# Side-chain changes in a minibinder against a DUF771 domain-containing protein

This site on a DUF771 domain-containing protein from Bacillaceae posed a mixed chemical problem. It was built almost entirely of loops, where aromatic and aliphatic side chains lay among glycines and charged residues, so a helical binder had to cover nonpolar surface without leaving polar groups unsatisfied.

Target sequence: MSKVWWSMQDLKERTGYSEDWLKENILLHPRYRQMLDLENGGFVYYPERKGERWCFIASQMEEFLQKHFRDIFTKKGDTHANQKPLVR

Starting 63-residue minibinder: MTLRELVRRLLALARGISDKEDQRITRRVARNLLRKMSDPEVRRVAREILRVLARHAREQAAQ

Structure prediction before any mutation:
Amino acid sequence: MSKVWWSMQDLKERTGYSEDWLKENILLHPRYRQMLDLENGGFVYYPERKGERWCFIASQMEEFLQKHFRDIFTKKGDTHANQKPLVR
Amino acid sequence: MTLRELVRRLLALARGISDKEDQRITRRVARNLLRKMSDPEVRRVAREILRVLARHAREQAAQ
């Protein structure tokens, strides 16, 4: 029943931010890139070839967003994306 | 979390996966780890992930 993996679309729907924003501020950001990469023990599959999709271990990505939402979502200020409170 | 801990957690998740897309992604990730990682324990767990997913596929095909 529970999803194991989120797609990029799932991440966009969960956070309310665009794919470009998520890449610049989280996924490819030097602060987070190393810790998120599956090859380093993280929970994000970074596409390696053209046409591959981003994949996120859903439970781990959700926990990461909850722990880090203040640092991520308040440092850059809000973009014009749907903004949702990350409350448990 | 270490890579060893990650793959063990992924194995635990794989045992409960019923969604075909989740199975497909998990299989691809496990194969990628086998291609790129040399740590024997990581490789052993990745192979076990693939074995579990093959079992699920057989079970789902019988439905």
């Amino acid at each position: 029943m529970s999803k194991v993996w989120w797609s990029m679309q799932d991440l966009k729907e969960r956070t309310g931010y665009s794919e470009d924003w998520l890449k610049e501020n989280i996924l490819l950001h030097p602060r987070y890139r190393q810790m998120l990469d599956l090859e380093n023990g993280g929970f994000v599959y970074y596409p390696e070839r053209k046409g591959e999709r981003w994949c996120f271990i859903a439970s781990q990505m959700e926990e990461f967003l909850q722990k880090h939402f203040r640092d991520i979502f308040t440092k850059k200020g809000d973009t014009h994306a749907n903004q949702k409170p990350l409350v448990r | 979390m270490t890579l060893r801990e990650l793959v063990r957690r992924l194995l635990a998740l794989a045992r409960g996966i019923s969604d075909k897309e989740d199975q497909r992604i998990t299989r691809r990730v496990a194969r990628n780890l086998l291609r790129k990682m040399s740590d024997p324990e990581v490789r052993r767990v990745a192979r076990e992930i693939l074995r579990v997913l093959a079992r699920h596929a057989r079970e789902q095909a019988a439905q």

All structures and binding outcomes were computed, and none was tested experimentally. Each variant made one change to the incumbent, the best design up to that point, and a change was carried forward only where stated.

## Asp22Val

Binder Asp22, in helix 2, lay against target Val4 and Trp5 and hydrogen-bonded to their backbone. In the modelled complex, Asp22Val was a strongly affinity-reducing change. No reliable binding pose emerged, probably because a valine side chain cannot make those hydrogen bonds.

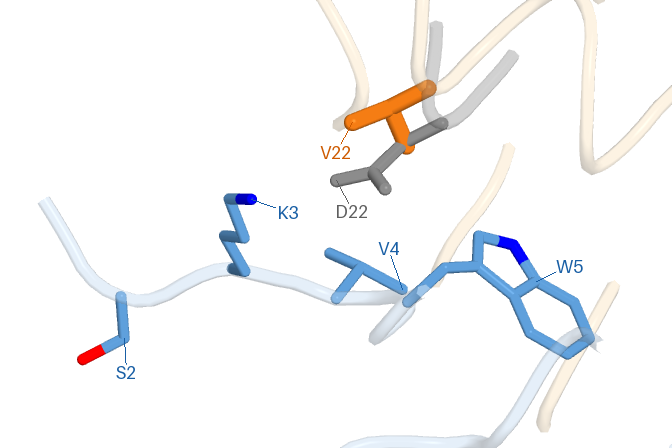
Asp22Val beside target Ser2, Lys3, Val4 and Trp5, with the old side chain gray, the new one orange and target residues blue. Throughout, dashed lines are the polar contacts of just the one model drawn; the text follows the consensus of the predictions, so the two can differ.

## Val29Trp

Binder Val29, in helix 2, nestled against target Trp5, Leu38 and Tyr45. With tryptophan there, the binder was predicted to underperform the incumbent. Its placement became uncertain, suggesting that the indole was too large for the space.

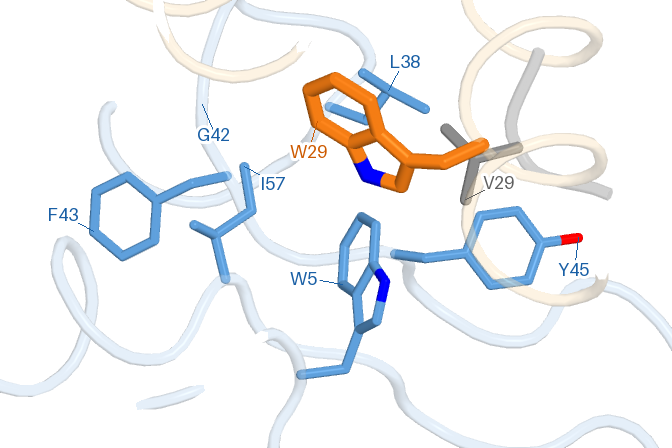
Val29Trp among target residues including Trp5, Leu38 and Tyr45.

## Asp22Pro

Proline replaced binder Asp22, the partner of the target backbone at Val4 and Trp5. The prediction was greatly reduced binding. The complex could not be modelled with confidence. Proline lacks the carboxylate and may also have distorted helix 2.

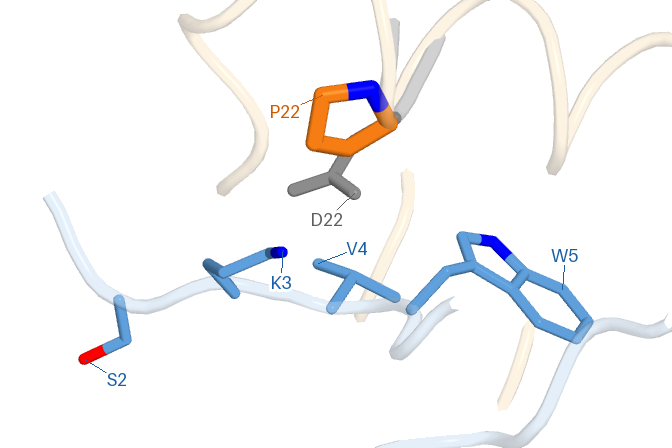
Asp22Pro laid onto the earlier design's pose, near target Ser2 through Trp5.

## Lys36Asp

Binder Lys36, in helix 2, formed salt bridges with target Glu39 and Glu48. With aspartate, computed binding deteriorated sharply versus the incumbent. No dependable pose remained, plausibly because reversing the charge turned attraction into repulsion.

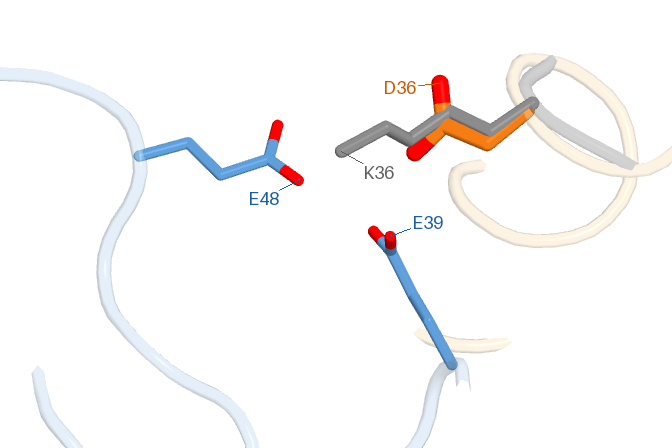
Lys36Asp laid onto the earlier design's pose, with target Glu39 and Glu48.

## Leu6Phe

Binder Leu6, in helix 1, rested on target Leu38, Gly41 and Gly42. Leu6Phe lowered the predicted affinity of the complex severely. The binder had no well-defined placement, and a rigid ring may fit poorly so close to the loop backbone.

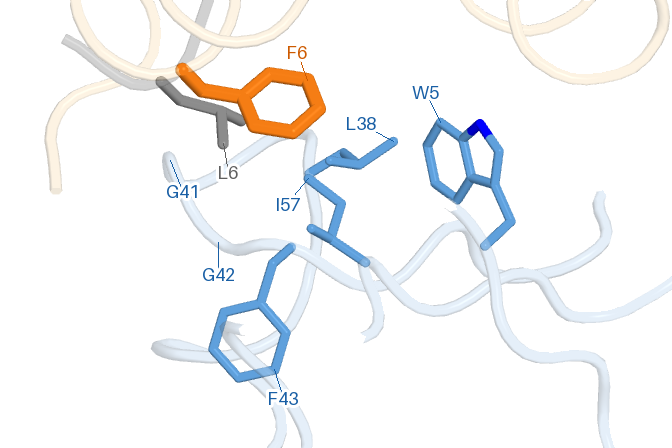
Leu6Phe with target residues including Leu38, Gly41 and Gly42.

## Arg9Asn

Binder Arg9, in helix 1, only grazed target Gln60. Carrying asparagine instead, the binder was expected to track the incumbent closely. Asn9 was just as marginal a contact, which probably explains the indifference. Elsewhere, binder Arg28 lost its salt bridge to target Glu52. The change was not kept.

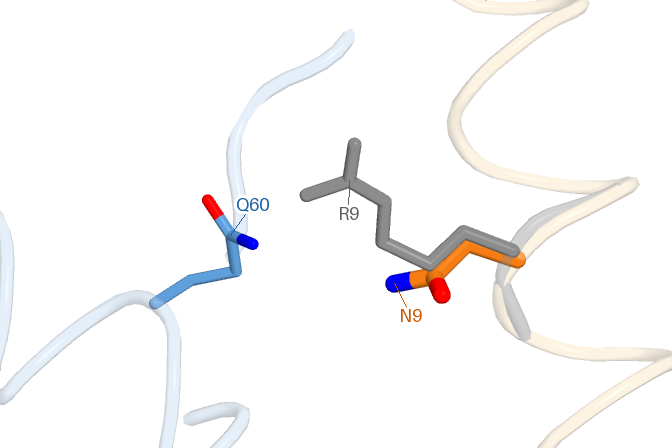
Arg9Asn near target Gln60.

## Arg28Met

Methionine replaced binder Arg28 of helix 2, which lay against target Glu52 in a salt bridge. The prediction was enhanced binding, and this variant became the incumbent. Met28 leaned on target Tyr45 instead. A flexible nonpolar chain on an aromatic ring may be worth more here than an ion pair competing with water.

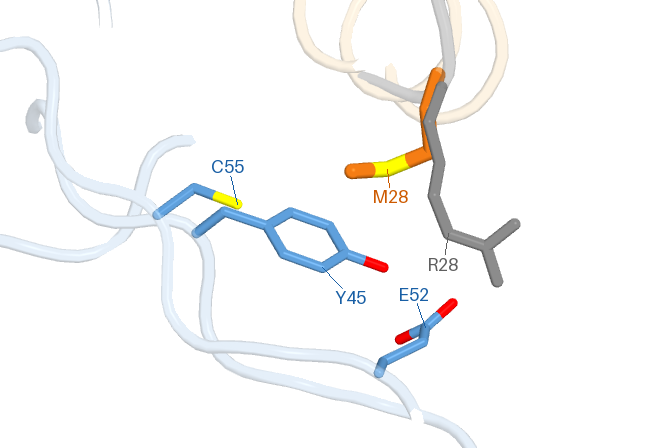
Arg28Met with target Tyr45, Glu52 and Cys55.

## Leu3Tyr

Binder Leu3, in helix 1, brushed target Leu38, Glu39 and Gly41. With tyrosine, modelled binding fell far below the incumbent's. No credible pose was found. Leucine's light contacts did not explain so large a loss, although the ring may have lacked room.

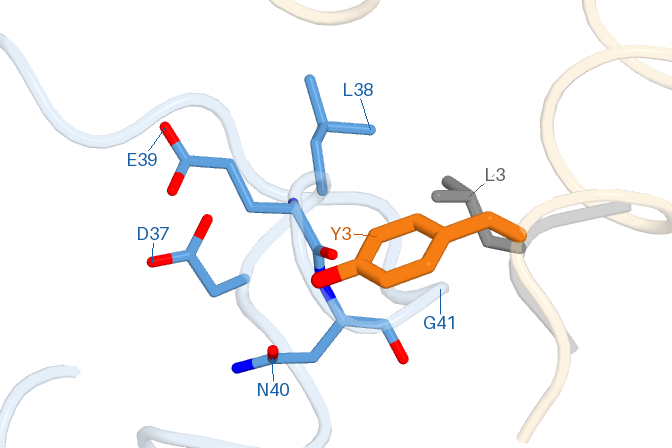
Leu3Tyr laid onto the earlier design's pose, beside target Asp37 through Gly41.

## Met37Tyr

Binder Met37, in a loop, touched target Glu39. For the computed complex, Met37Tyr was an affinity-reducing change. Tyr37 nevertheless hydrogen-bonded to Glu39, and binder Met1 reached target Gly41, so the contacts did not account for the decline.

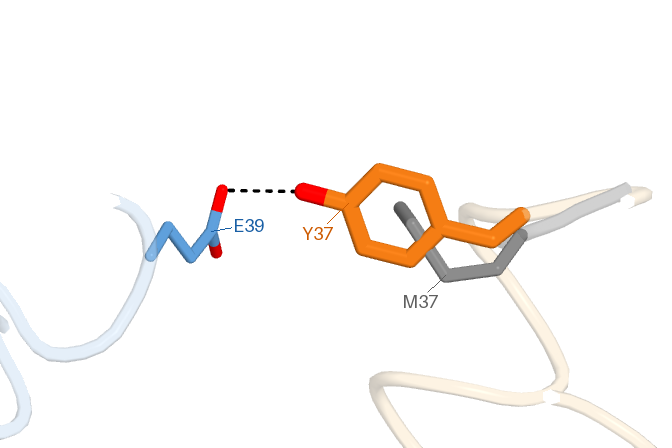
Met37Tyr at target Glu39, with the old binder laid onto the new pose.

## Ile17Met

Binder Ile17, in the loop between helices 1 and 2, contacted target Val4. With methionine included, the binder was predicted to outbind the incumbent by a wide margin, and the change was kept alongside Arg28Met. Met17 still met Val4. Binder Leu3 and Asp22 gained packing against target Glu39 and Lys3, respectively, while binder Leu10 lost its contact with target Trp5. The longer, unbranched side chain may have let the binder settle more favorably.

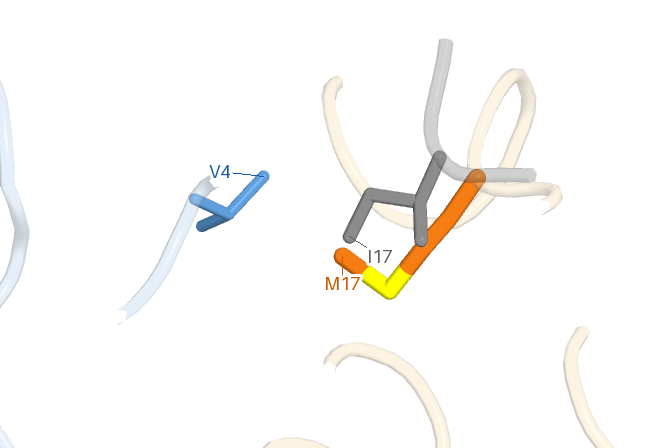
Ile17Met beside target Val4.

## Arg35Pro

Proline replaced binder Arg35, which sat in helix 2 near the similarly charged target Arg49. The prediction was much weaker binding. Pro35 made no consistent target contact, and binder Leu3, Val29 and Lys36 lost packing against target Glu39, Tyr45 and Glu48, respectively. Disruption of the helix probably outweighed any relief from repulsion.

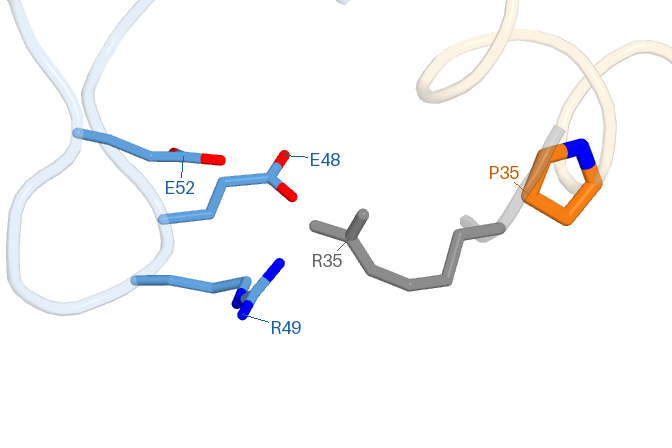
Arg35Pro with target Glu48, Arg49 and Glu52.

## Ile25Pro

Binder Ile25, in helix 2, covered target Trp5 and Cys55. With proline, predicted binding deteriorated versus the incumbent. Pro25 kept the same partners. Binder Leu10 gained contact with target Trp5 and binder Met28 with target Glu52, but binder Leu3 and Leu6 came away from target Glu39 and Gly41. Backbone strain may have disturbed the wider fit.

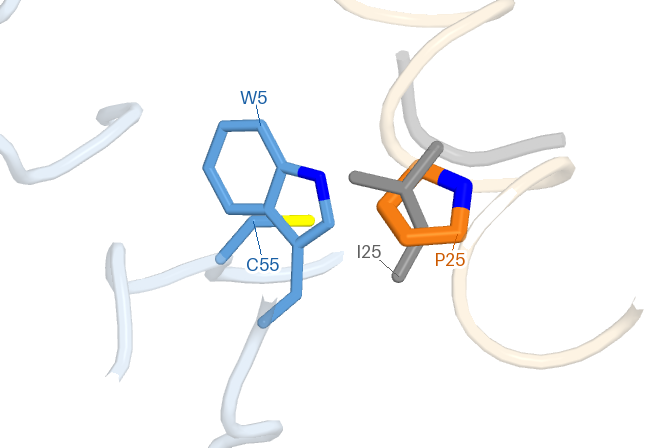
Ile25Pro with target Trp5 and Cys55.

## Lys36His

Binder Lys36 still paired its charge with target Glu39 and Glu48. In the modelled complex, Lys36His cut affinity steeply. His36 touched Glu39 and hydrogen-bonded to Glu48, and binder Leu3 reached target Gly41, but the salt bridges were gone. Histidine is shorter and mostly neutral, so this result, like that for aspartate, suggested a need for a positive charge with reach.

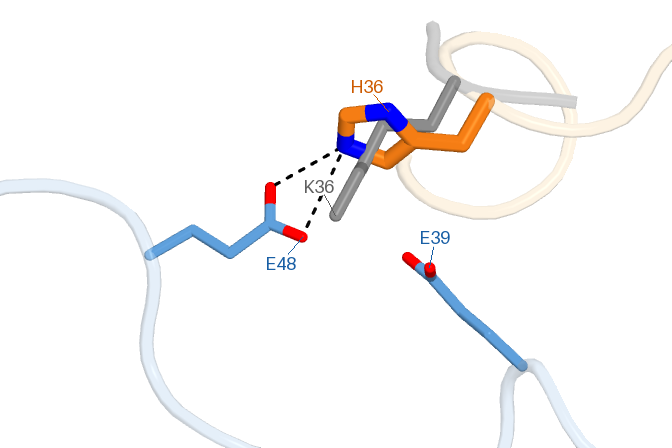
Lys36His with target Glu39 and Glu48.

## Leu3Lys

Binder Leu3 now lay against target Glu39. With lysine there, the binder was expected to trail the incumbent badly. Lys3 found no stable target partner, and the pose shifted. Binder Leu6 left target Leu38 and Gly41, and binder Val29 left target Tyr45, while binder Val45, Ile49 and Val52 met target Gly41, Leu38 and Ile57, respectively. Taken with the tyrosine result, this suggested that a modest aliphatic side chain helps seat helix 1.

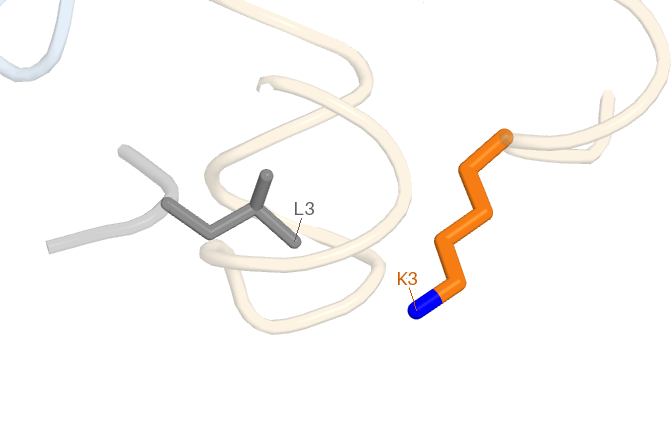
Leu3Lys with the old binder laid onto the new pose and no target residue near enough to draw.

## Asn32Asp

Aspartate replaced binder Asn32 of helix 2, which touched and hydrogen-bonded to target Tyr45. The prediction was a large loss of binding. Asp32 sat close to target Glu39 and Glu48, making repulsion the likely cause. Binder Leu3, Val29 and Lys36 lost packing against target Glu39, Tyr45 and Glu48, although binder Leu10 regained target Trp5.

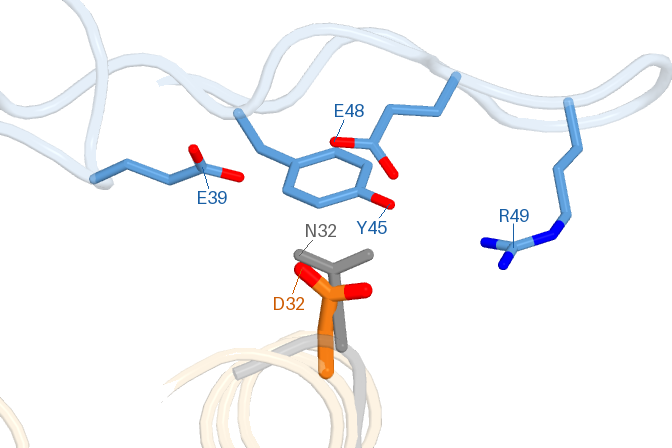
Asn32Asp with target Glu39, Tyr45, Glu48 and Arg49.

## Asp22Thr

Binder Asp22 now contacted target Lys3 as well as Val4 and Trp5, and retained its backbone hydrogen bonds. With threonine, computed binding dropped far below the incumbent's. The pose was again unresolved, so a hydroxyl on a branched side chain apparently could not stand in for the carboxylate.

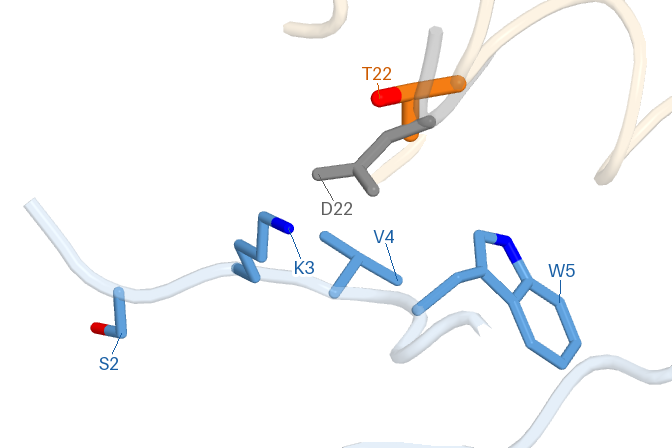
Asp22Thr beside target Ser2, Lys3, Val4 and Trp5.

## Leu6Gln

In the incumbent, binder Leu6 rested on target Leu38 and Gly41. For the predicted complex, Leu6Gln was an affinity-enhancing change, and it was retained. Gln6 lay against target Gly41 and Gly42, hydrogen-bonding to their backbone and to target Gln60. Binder Leu3 and Leu33 gained contact with target Leu38, and binder Leu10 with target Trp5. The amide probably satisfied polar groups that leucine or phenylalanine could only cover.

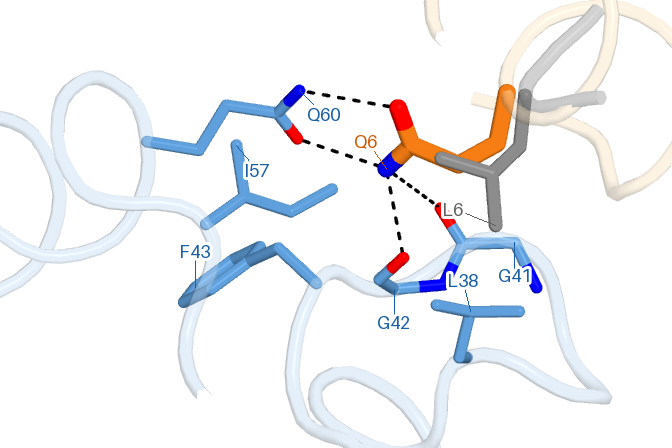
Leu6Gln with target residues including Gly41, Gly42 and Gln60.

## Leu6Gln/Ile17Met/Arg28Met

The best design of the series carried Leu6Gln/Ile17Met/Arg28Met. Its predicted binding was far better than that of the starting design, and its interface was modelled with confidence.

Final sequence: MTLREQVRRLLALARGMSDKEDQRITRMVARNLLRKMSDPEVRRVAREILRVLARHAREQAAQ

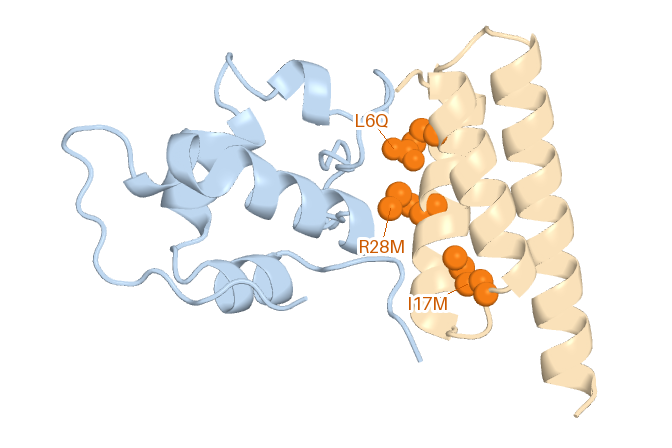
The final complex, with the target pale blue, the binder pale orange and the Leu6Gln/Ile17Met/Arg28Met side chains as orange spheres.

The predictions favored a nonpolar center flanked by polar anchors. In the center, binder Ile25, Met28 and a compact Val29 together covered target Trp5, Leu38, Tyr45 and Cys55. Methionine was preferred to isoleucine at binder position 17, against target Val4, and leucine to tyrosine or lysine at binder position 3. The favored anchors were binder Asp22 on the target backbone at Val4 and Trp5, binder Gln6 on that of Gly41 and Gly42, and binder Lys36 facing target Glu39 and Glu48.

The predictions disfavored aromatic replacements at binder positions 3, 6, 29 and 37, proline in helix 2, negative charge at positions 32 and 36, and loss of the Asp22 carboxylate or the Lys36 charge.